# Notes on a minibinder for a cyanovirin-N domain-containing protein

The binder covers a mixed surface of strands, loops and short helices on a cyanovirin-N domain-containing protein from Cyanophyceae, where charged side chains lie among aromatic and aliphatic ones. It is a helical minibinder of 86 residues, and the starting design makes most of its contacts through helix 4. Every structure and binding outcome described here is predicted by a computer model, and none is measured.

Target sequence: MNPLGKEALAGNFSRSCGNIRVEQGQFLHATCKDRSANNRNTSLDLNSGIGNKDGHLTRSGGYISTCKNIKWDGGTTLQADCRTYSKDWRTGTKLDLNRVISNQDGNLTFDRNTSWRRR

Starting binder sequence: DDLPNMSDEELERLAEAFMRVFERKGLSRKFDELERTSRSREDLSDRKFMVLKELVKASGAFTDEDEMYFFLDLFQDYVEEELRRQ

1. With aspartate in place of Glu65 and glutamate in place of Arg85, both in binder helix 4, the prediction is about level with the start. Glu65 hydrogen-bonds to target His56, whereas the shorter aspartate only grazes target His56 and Arg90. Position 85 gives up marginal contact with target Arg117 and Arg119. These contacts appear to matter little, and neither change is kept.

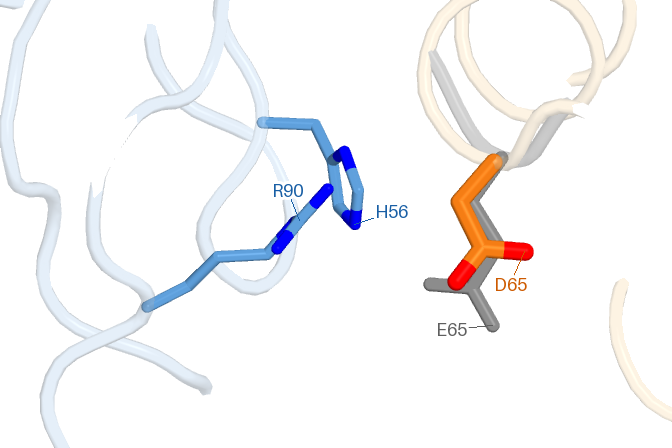
Aspartate in place of Glu65 near target His56 and Arg90, with the old side chain gray, the new one orange and target residues blue. Each close-up shows one of several predicted models, with close polar atoms joined by dashes; a bond that most other predictions lack is treated as absent in the text.

2. Serine in place of Glu65 and leucine in place of Glu82, both in helix 4, make the modelled interaction far weaker. The binder can no longer be placed reliably on the target. The old contacts do not explain so large a drop: Glu82 has no steady partner, and variant 1 tolerates losing the bond to target His56. The starting design stays.

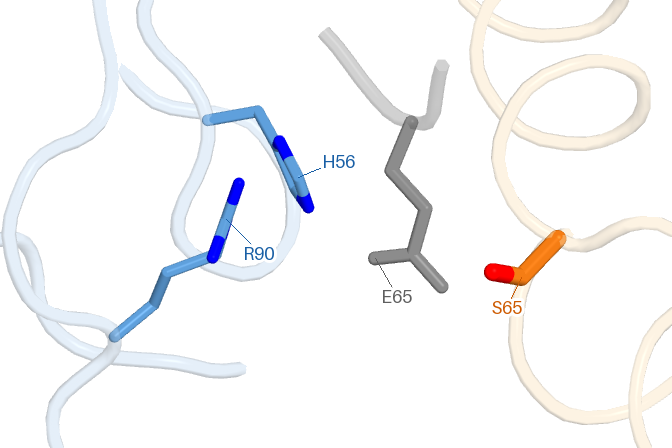
Serine in place of Glu65, overlaid on the earlier design's pose beside target His56 and Arg90.

3. Helix 4 takes methionine in place of Leu74 and tyrosine in place of Arg84, and the modelled interaction is essentially unchanged. Leucine rests against target Arg59 and Trp116, while methionine keeps only the tryptophan. Either nonpolar chain seems adequate beside that ring. Position 84 has no lasting contact before or after, and the pair is set aside.

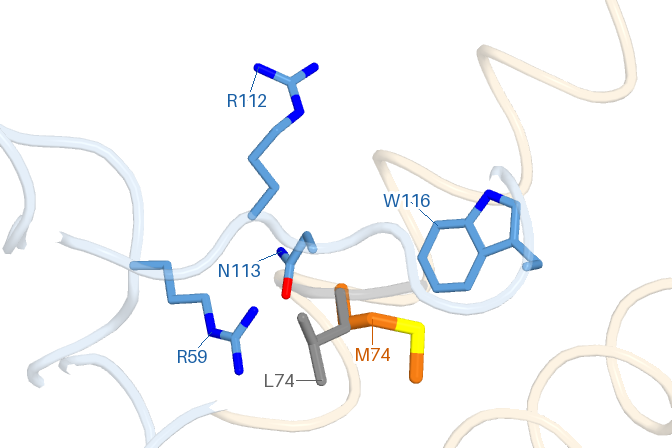
Methionine in place of Leu74, with target Arg59, Arg112, Asn113 and Trp116.

4. The variant with isoleucine in place of Glu67 and leucine in place of Asp77, both in helix 4, comes out behind in the prediction. Isoleucine cannot replace the salt bridge to target Arg99, though leucine gives position 77 a contact with target Thr114. The binder shifts: its Leu3 takes over from Asn5 against target Arg99, and its Asp66 loses hydrogen bonds to target Thr93 and the Lys94 backbone. The polar losses plausibly outweigh the new packing, and both changes are dropped.

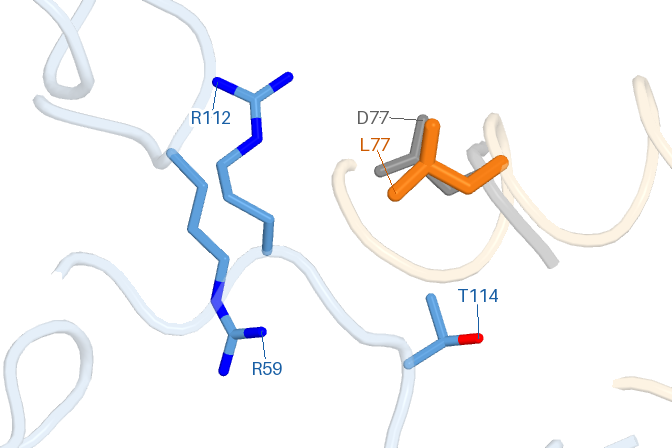
Leucine in place of Asp77, with target Arg59, Arg112 and Thr114.

5. With glutamine in place of Tyr69 and histidine in place of Tyr78 in helix 4, the design is expected to be a weaker binder. Tyr69 hydrogen-bonds to target Asp54 and lies against target His56; glutamine bonds to and touches only His56. Histidine at 78 still meets target Trp116, with a smaller ring. Reduced aromatic surface at either site may be the cost. The starting design remains the best design so far.

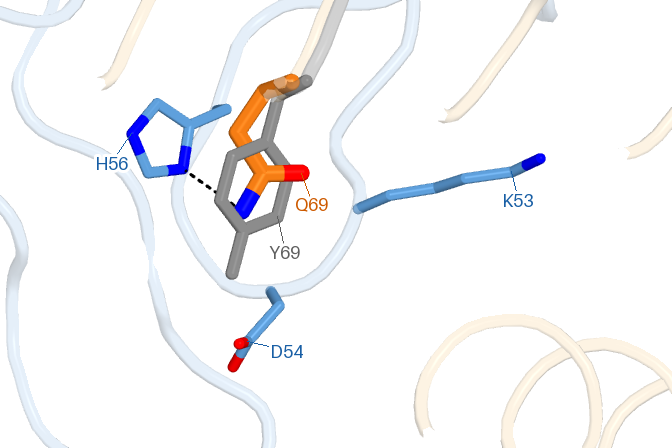
Glutamine in place of Tyr69, beside target Lys53, Asp54 and His56.

6. Methionine in place of Asp8 in helix 1 comes with glutamine in place of Phe70 in helix 4, and the modelled interaction gets weaker. Phenylalanine covers target Leu95, Arg99 and Val100, but glutamine reaches only Leu95. A polar amide probably suits this largely nonpolar patch poorly. Methionine adds packing with target Ser115 and Trp116, where aspartate had only glancing contacts elsewhere, yet the variant is not kept.

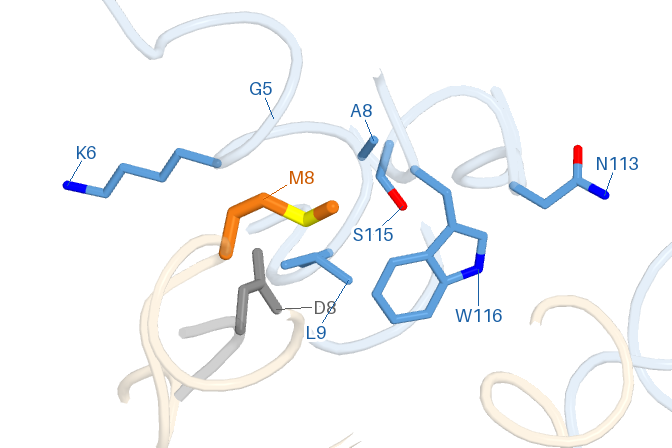
Methionine in place of Asp8, with target residues including Ala8, Leu9, Ser115 and Trp116.

7. Helix 4 takes histidine in place of Tyr69 and glutamate in place of Asp77, and the variant comes out ahead in the prediction. Histidine keeps a ring against target His56 but gives up the hydrogen bond to target Asp54. Asp77 has no steady partner, while the longer glutamate just reaches target Arg59, Trp116 and Arg117. Bringing an acid nearer those arginines may help, although the contacts are faint and neither change is tested alone. This becomes the best design so far.

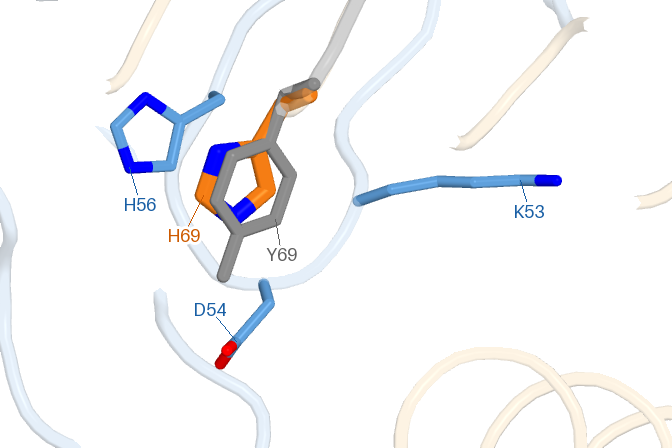
Histidine in place of Tyr69, beside target Lys53, Asp54 and His56.

8. With glutamate in place of Asp46 in helix 3 and methionine in place of Glu65 in helix 4, the modelled interaction gets stronger. Position 46 still lies against target Tyr85 but loses its hydrogen bond, and methionine touches target His56 more lightly than glutamate did. Elsewhere, binder Asp8 gains a salt bridge to target Arg59, while binder Asn5 and Gln76 lose hydrogen bonds. The local contacts do not explain the gain, though the new bridge may contribute. Both changes are carried forward with those of variant 7.

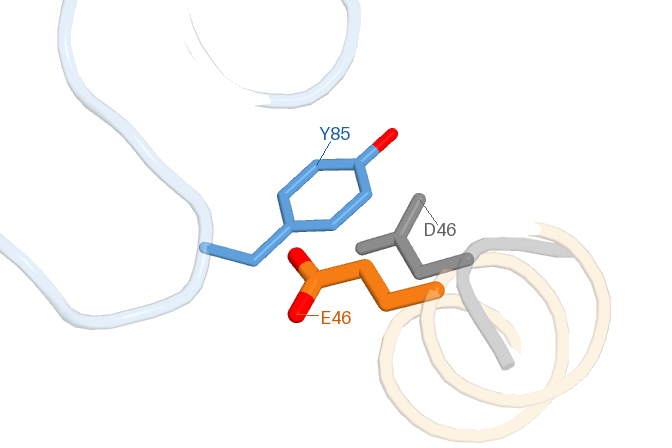
Glutamate in place of Asp46, next to target Tyr85.

9. Aspartate in place of Glu46 in helix 3 and isoleucine in place of Phe70 in helix 4 leave the variant far behind in the prediction. No reliable binding arrangement emerges. In the best design so far, Phe70 spans target Arg59, Leu95, Arg99 and Val100, which a shorter, branched chain may fail to cover. Aspartate at 46 met target Tyr85 in earlier designs, so isoleucine is the likelier cause, without being proven so. Neither is kept.

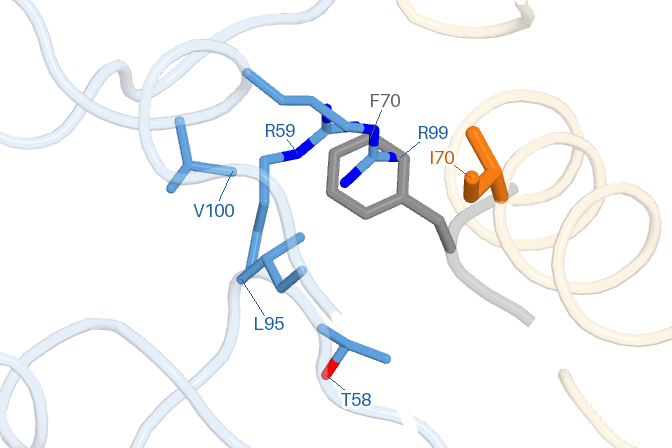
Isoleucine in place of Phe70, with target Thr58, Arg59, Leu95, Arg99 and Val100.

10. A design with aspartate in place of Glu12 in helix 1 and arginine in place of Lys53 in helix 3 is expected to be a far weaker binder. Aspartate still hydrogen-bonds to target Ser115 but no longer lies against target Trp116. Arginine preserves the salt bridge to target Asp54, while binder Glu77 loses its packing with target Arg117. Both changes conserve charge, so length and shape probably matter, though these modest differences hardly explain the size of the drop. The variant is discarded.

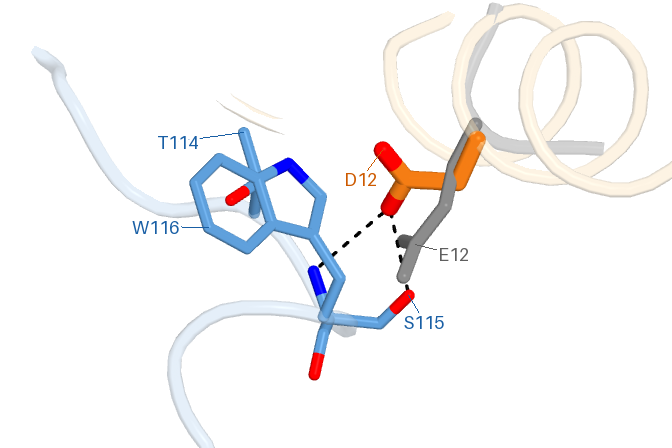
Aspartate in place of Glu12, with target Thr114, Ser115 and Trp116.

11. Lysine in place of Asp8 in helix 1, together with tyrosine in place of Phe70 in helix 4, makes the modelled interaction weaker. Reversing the charge at 8 removes the salt bridge to target Arg59 and leaves only a brush with target Asp111. Tyrosine touches the same target residues as phenylalanine. The lost bridge, the cost of burying a hydroxyl, or both could be responsible, and the variant 8 design stays.

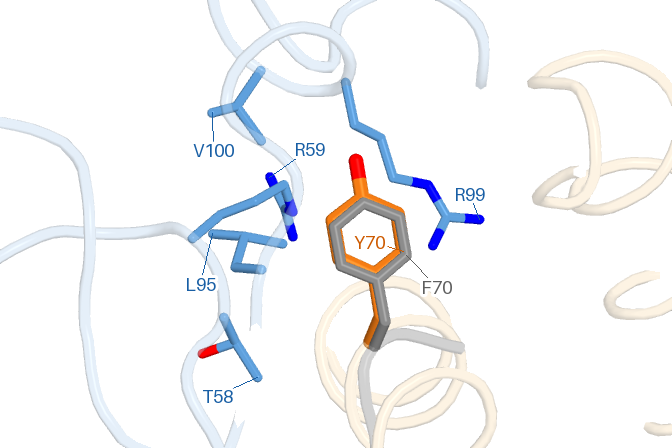
Tyrosine in place of Phe70, with target Thr58, Arg59, Leu95, Arg99 and Val100.

12. The binder takes glutamate in place of Asn5 in its opening loop and tyrosine in place of Lys53 in helix 3, and comes out far behind in the prediction. Its placement is too uncertain to read new contacts. Before the changes, Asn5 rests on target Arg99 and binder Lys53 pairs with target Asp54. Neutral tyrosine cannot form that salt bridge, a plausible but unisolated cause. Neither change is retained.

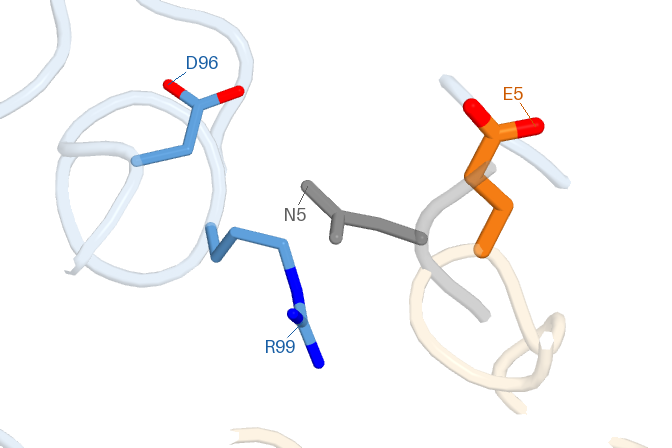
Glutamate in place of Asn5, with target Asp96 and Arg99.

13. With valine in place of Met50 in helix 3 and methionine in place of Phe70 in helix 4, the modelled interaction gets much weaker. Valine scarcely reaches target Tyr85, which Met50 packs against. Methionine at 70 trades target Leu95 for Thr58. Binder Asn5 and Met6 also lose contacts with target Arg99, and binder Asp8 its bridge to target Arg59. Poorer filling at either site may be to blame, despite new contacts elsewhere, and the pair is dropped.

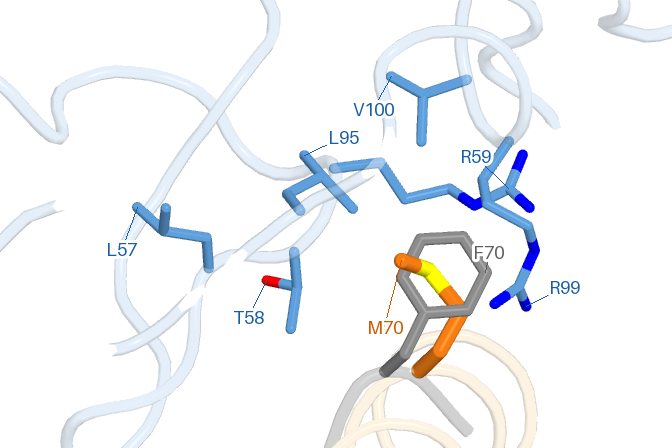
Methionine in place of Phe70, with target residues including Thr58, Arg59, Leu95, Arg99 and Val100.

14. Glutamate in place of Gln76 and tyrosine in place of Glu81, both in helix 4, give what is expected to be a weaker binder. Position 76 turns a faint contact with target Lys53 into a salt bridge, but binder Asp73 stops packing against that lysine. Tyrosine meets target Trp116, as Glu81 did. The neighbouring acids may be competing for the lysine, so an added bridge need not be a net gain. The changes are not kept.

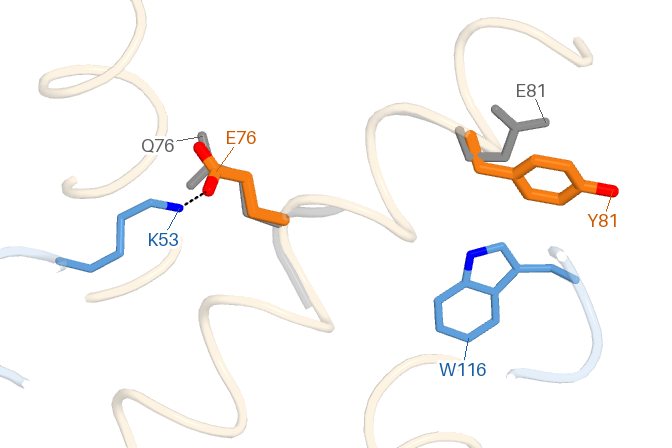
Tyrosine in place of Glu81 and glutamate in place of Gln76, with target Lys53 and Trp116.

15. Helix 4 takes serine in place of Met65 and isoleucine in place of Tyr78, and the variant comes out behind in the prediction. Position 65 still only skims target His56, and isoleucine still meets target Trp116. However, the binder shifts, and its Asn5, Met6 and Asp8 lose contacts with target Arg99 and Arg59. The tyrosine ring may help seat the binder, though serine at 65 also appears in variant 2 and could share the blame. The best design so far is unchanged.

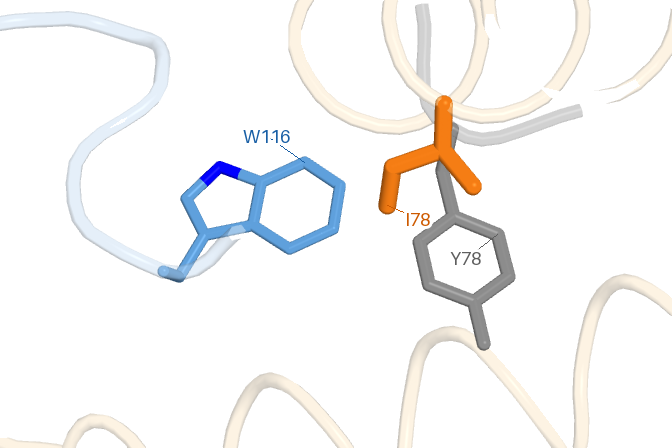
Isoleucine in place of Tyr78, next to target Trp116.

16. With methionine in place of Leu11 and phenylalanine in place of Glu12, both in helix 1, the prediction is about even. Position 11 stays at the fringe of target Arg99. Phenylalanine gives up the hydrogen bond to target Ser115 but keeps contact with target Trp116. Set beside variant 10, this suggests that reaching the tryptophan matters more than bonding to the serine. Neither change is adopted.

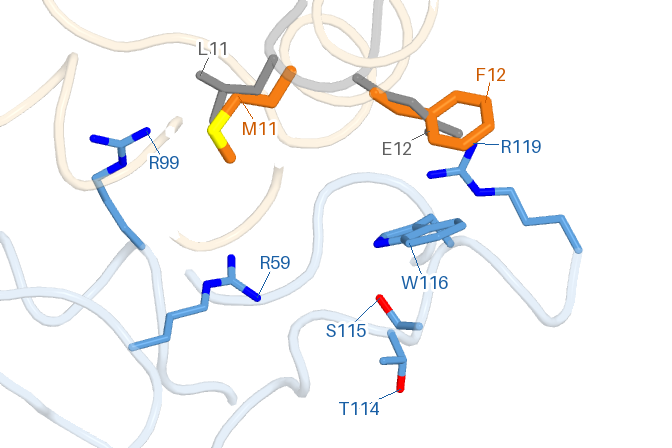
Phenylalanine in place of Glu12 and methionine in place of Leu11, with target residues including Arg99, Ser115 and Trp116.

The best design overall is variant 8, which is expected to be a far stronger binder than the start and has a confidently predicted interface. It carries glutamate in place of Asp46, methionine in place of Glu65, histidine in place of Tyr69 and glutamate in place of Asp77.

Final binder sequence: DDLPNMSDEELERLAEAFMRVFERKGLSRKFDELERTSRSREDLSERKFMVLKELVKASGAFTDMDEMHFFLDLFQEYVEEELRRQ

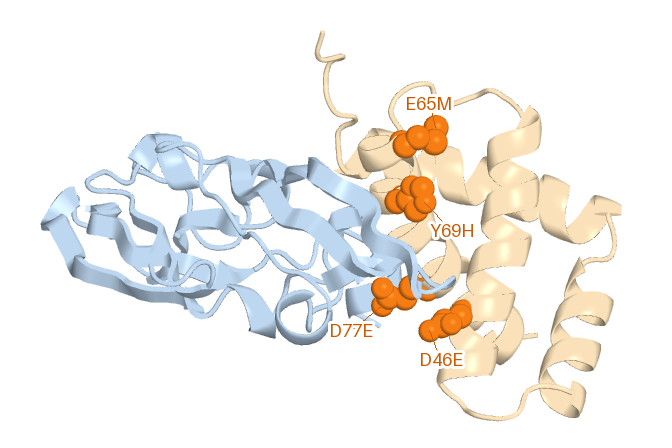
The whole final complex, with the target pale blue, the binder pale orange and side chains that differ from the start as orange spheres.

Against this target, the predictions favor nonpolar packing surrounded by matched charges. Binder position 70 does best as phenylalanine over target Leu95, Arg99 and Val100. Target Trp116 is best met by tyrosine at binder position 78, leucine or methionine at 74, and a side chain at 12 long enough to reach it. Binder Glu46, Phe49 and Met50 cover target Tyr85, while a ring at 69 and hydrogen bonds from binder Asp66 engage target His56 and its surroundings. The favored design pairs binder Asp8, Glu67, Asp73 and Glu77 with target Arg59, Arg99, Lys53 and Arg117 respectively, and binder Lys53 with target Asp54.

The predictions disfavor replacing binder Phe70, Tyr78 or Lys53, removing the acids at 8 or 67, shortening the side chains at 12 or 50, and placing serine at 65. Because every variant carries a pair of changes, these preferences for single positions remain inferences.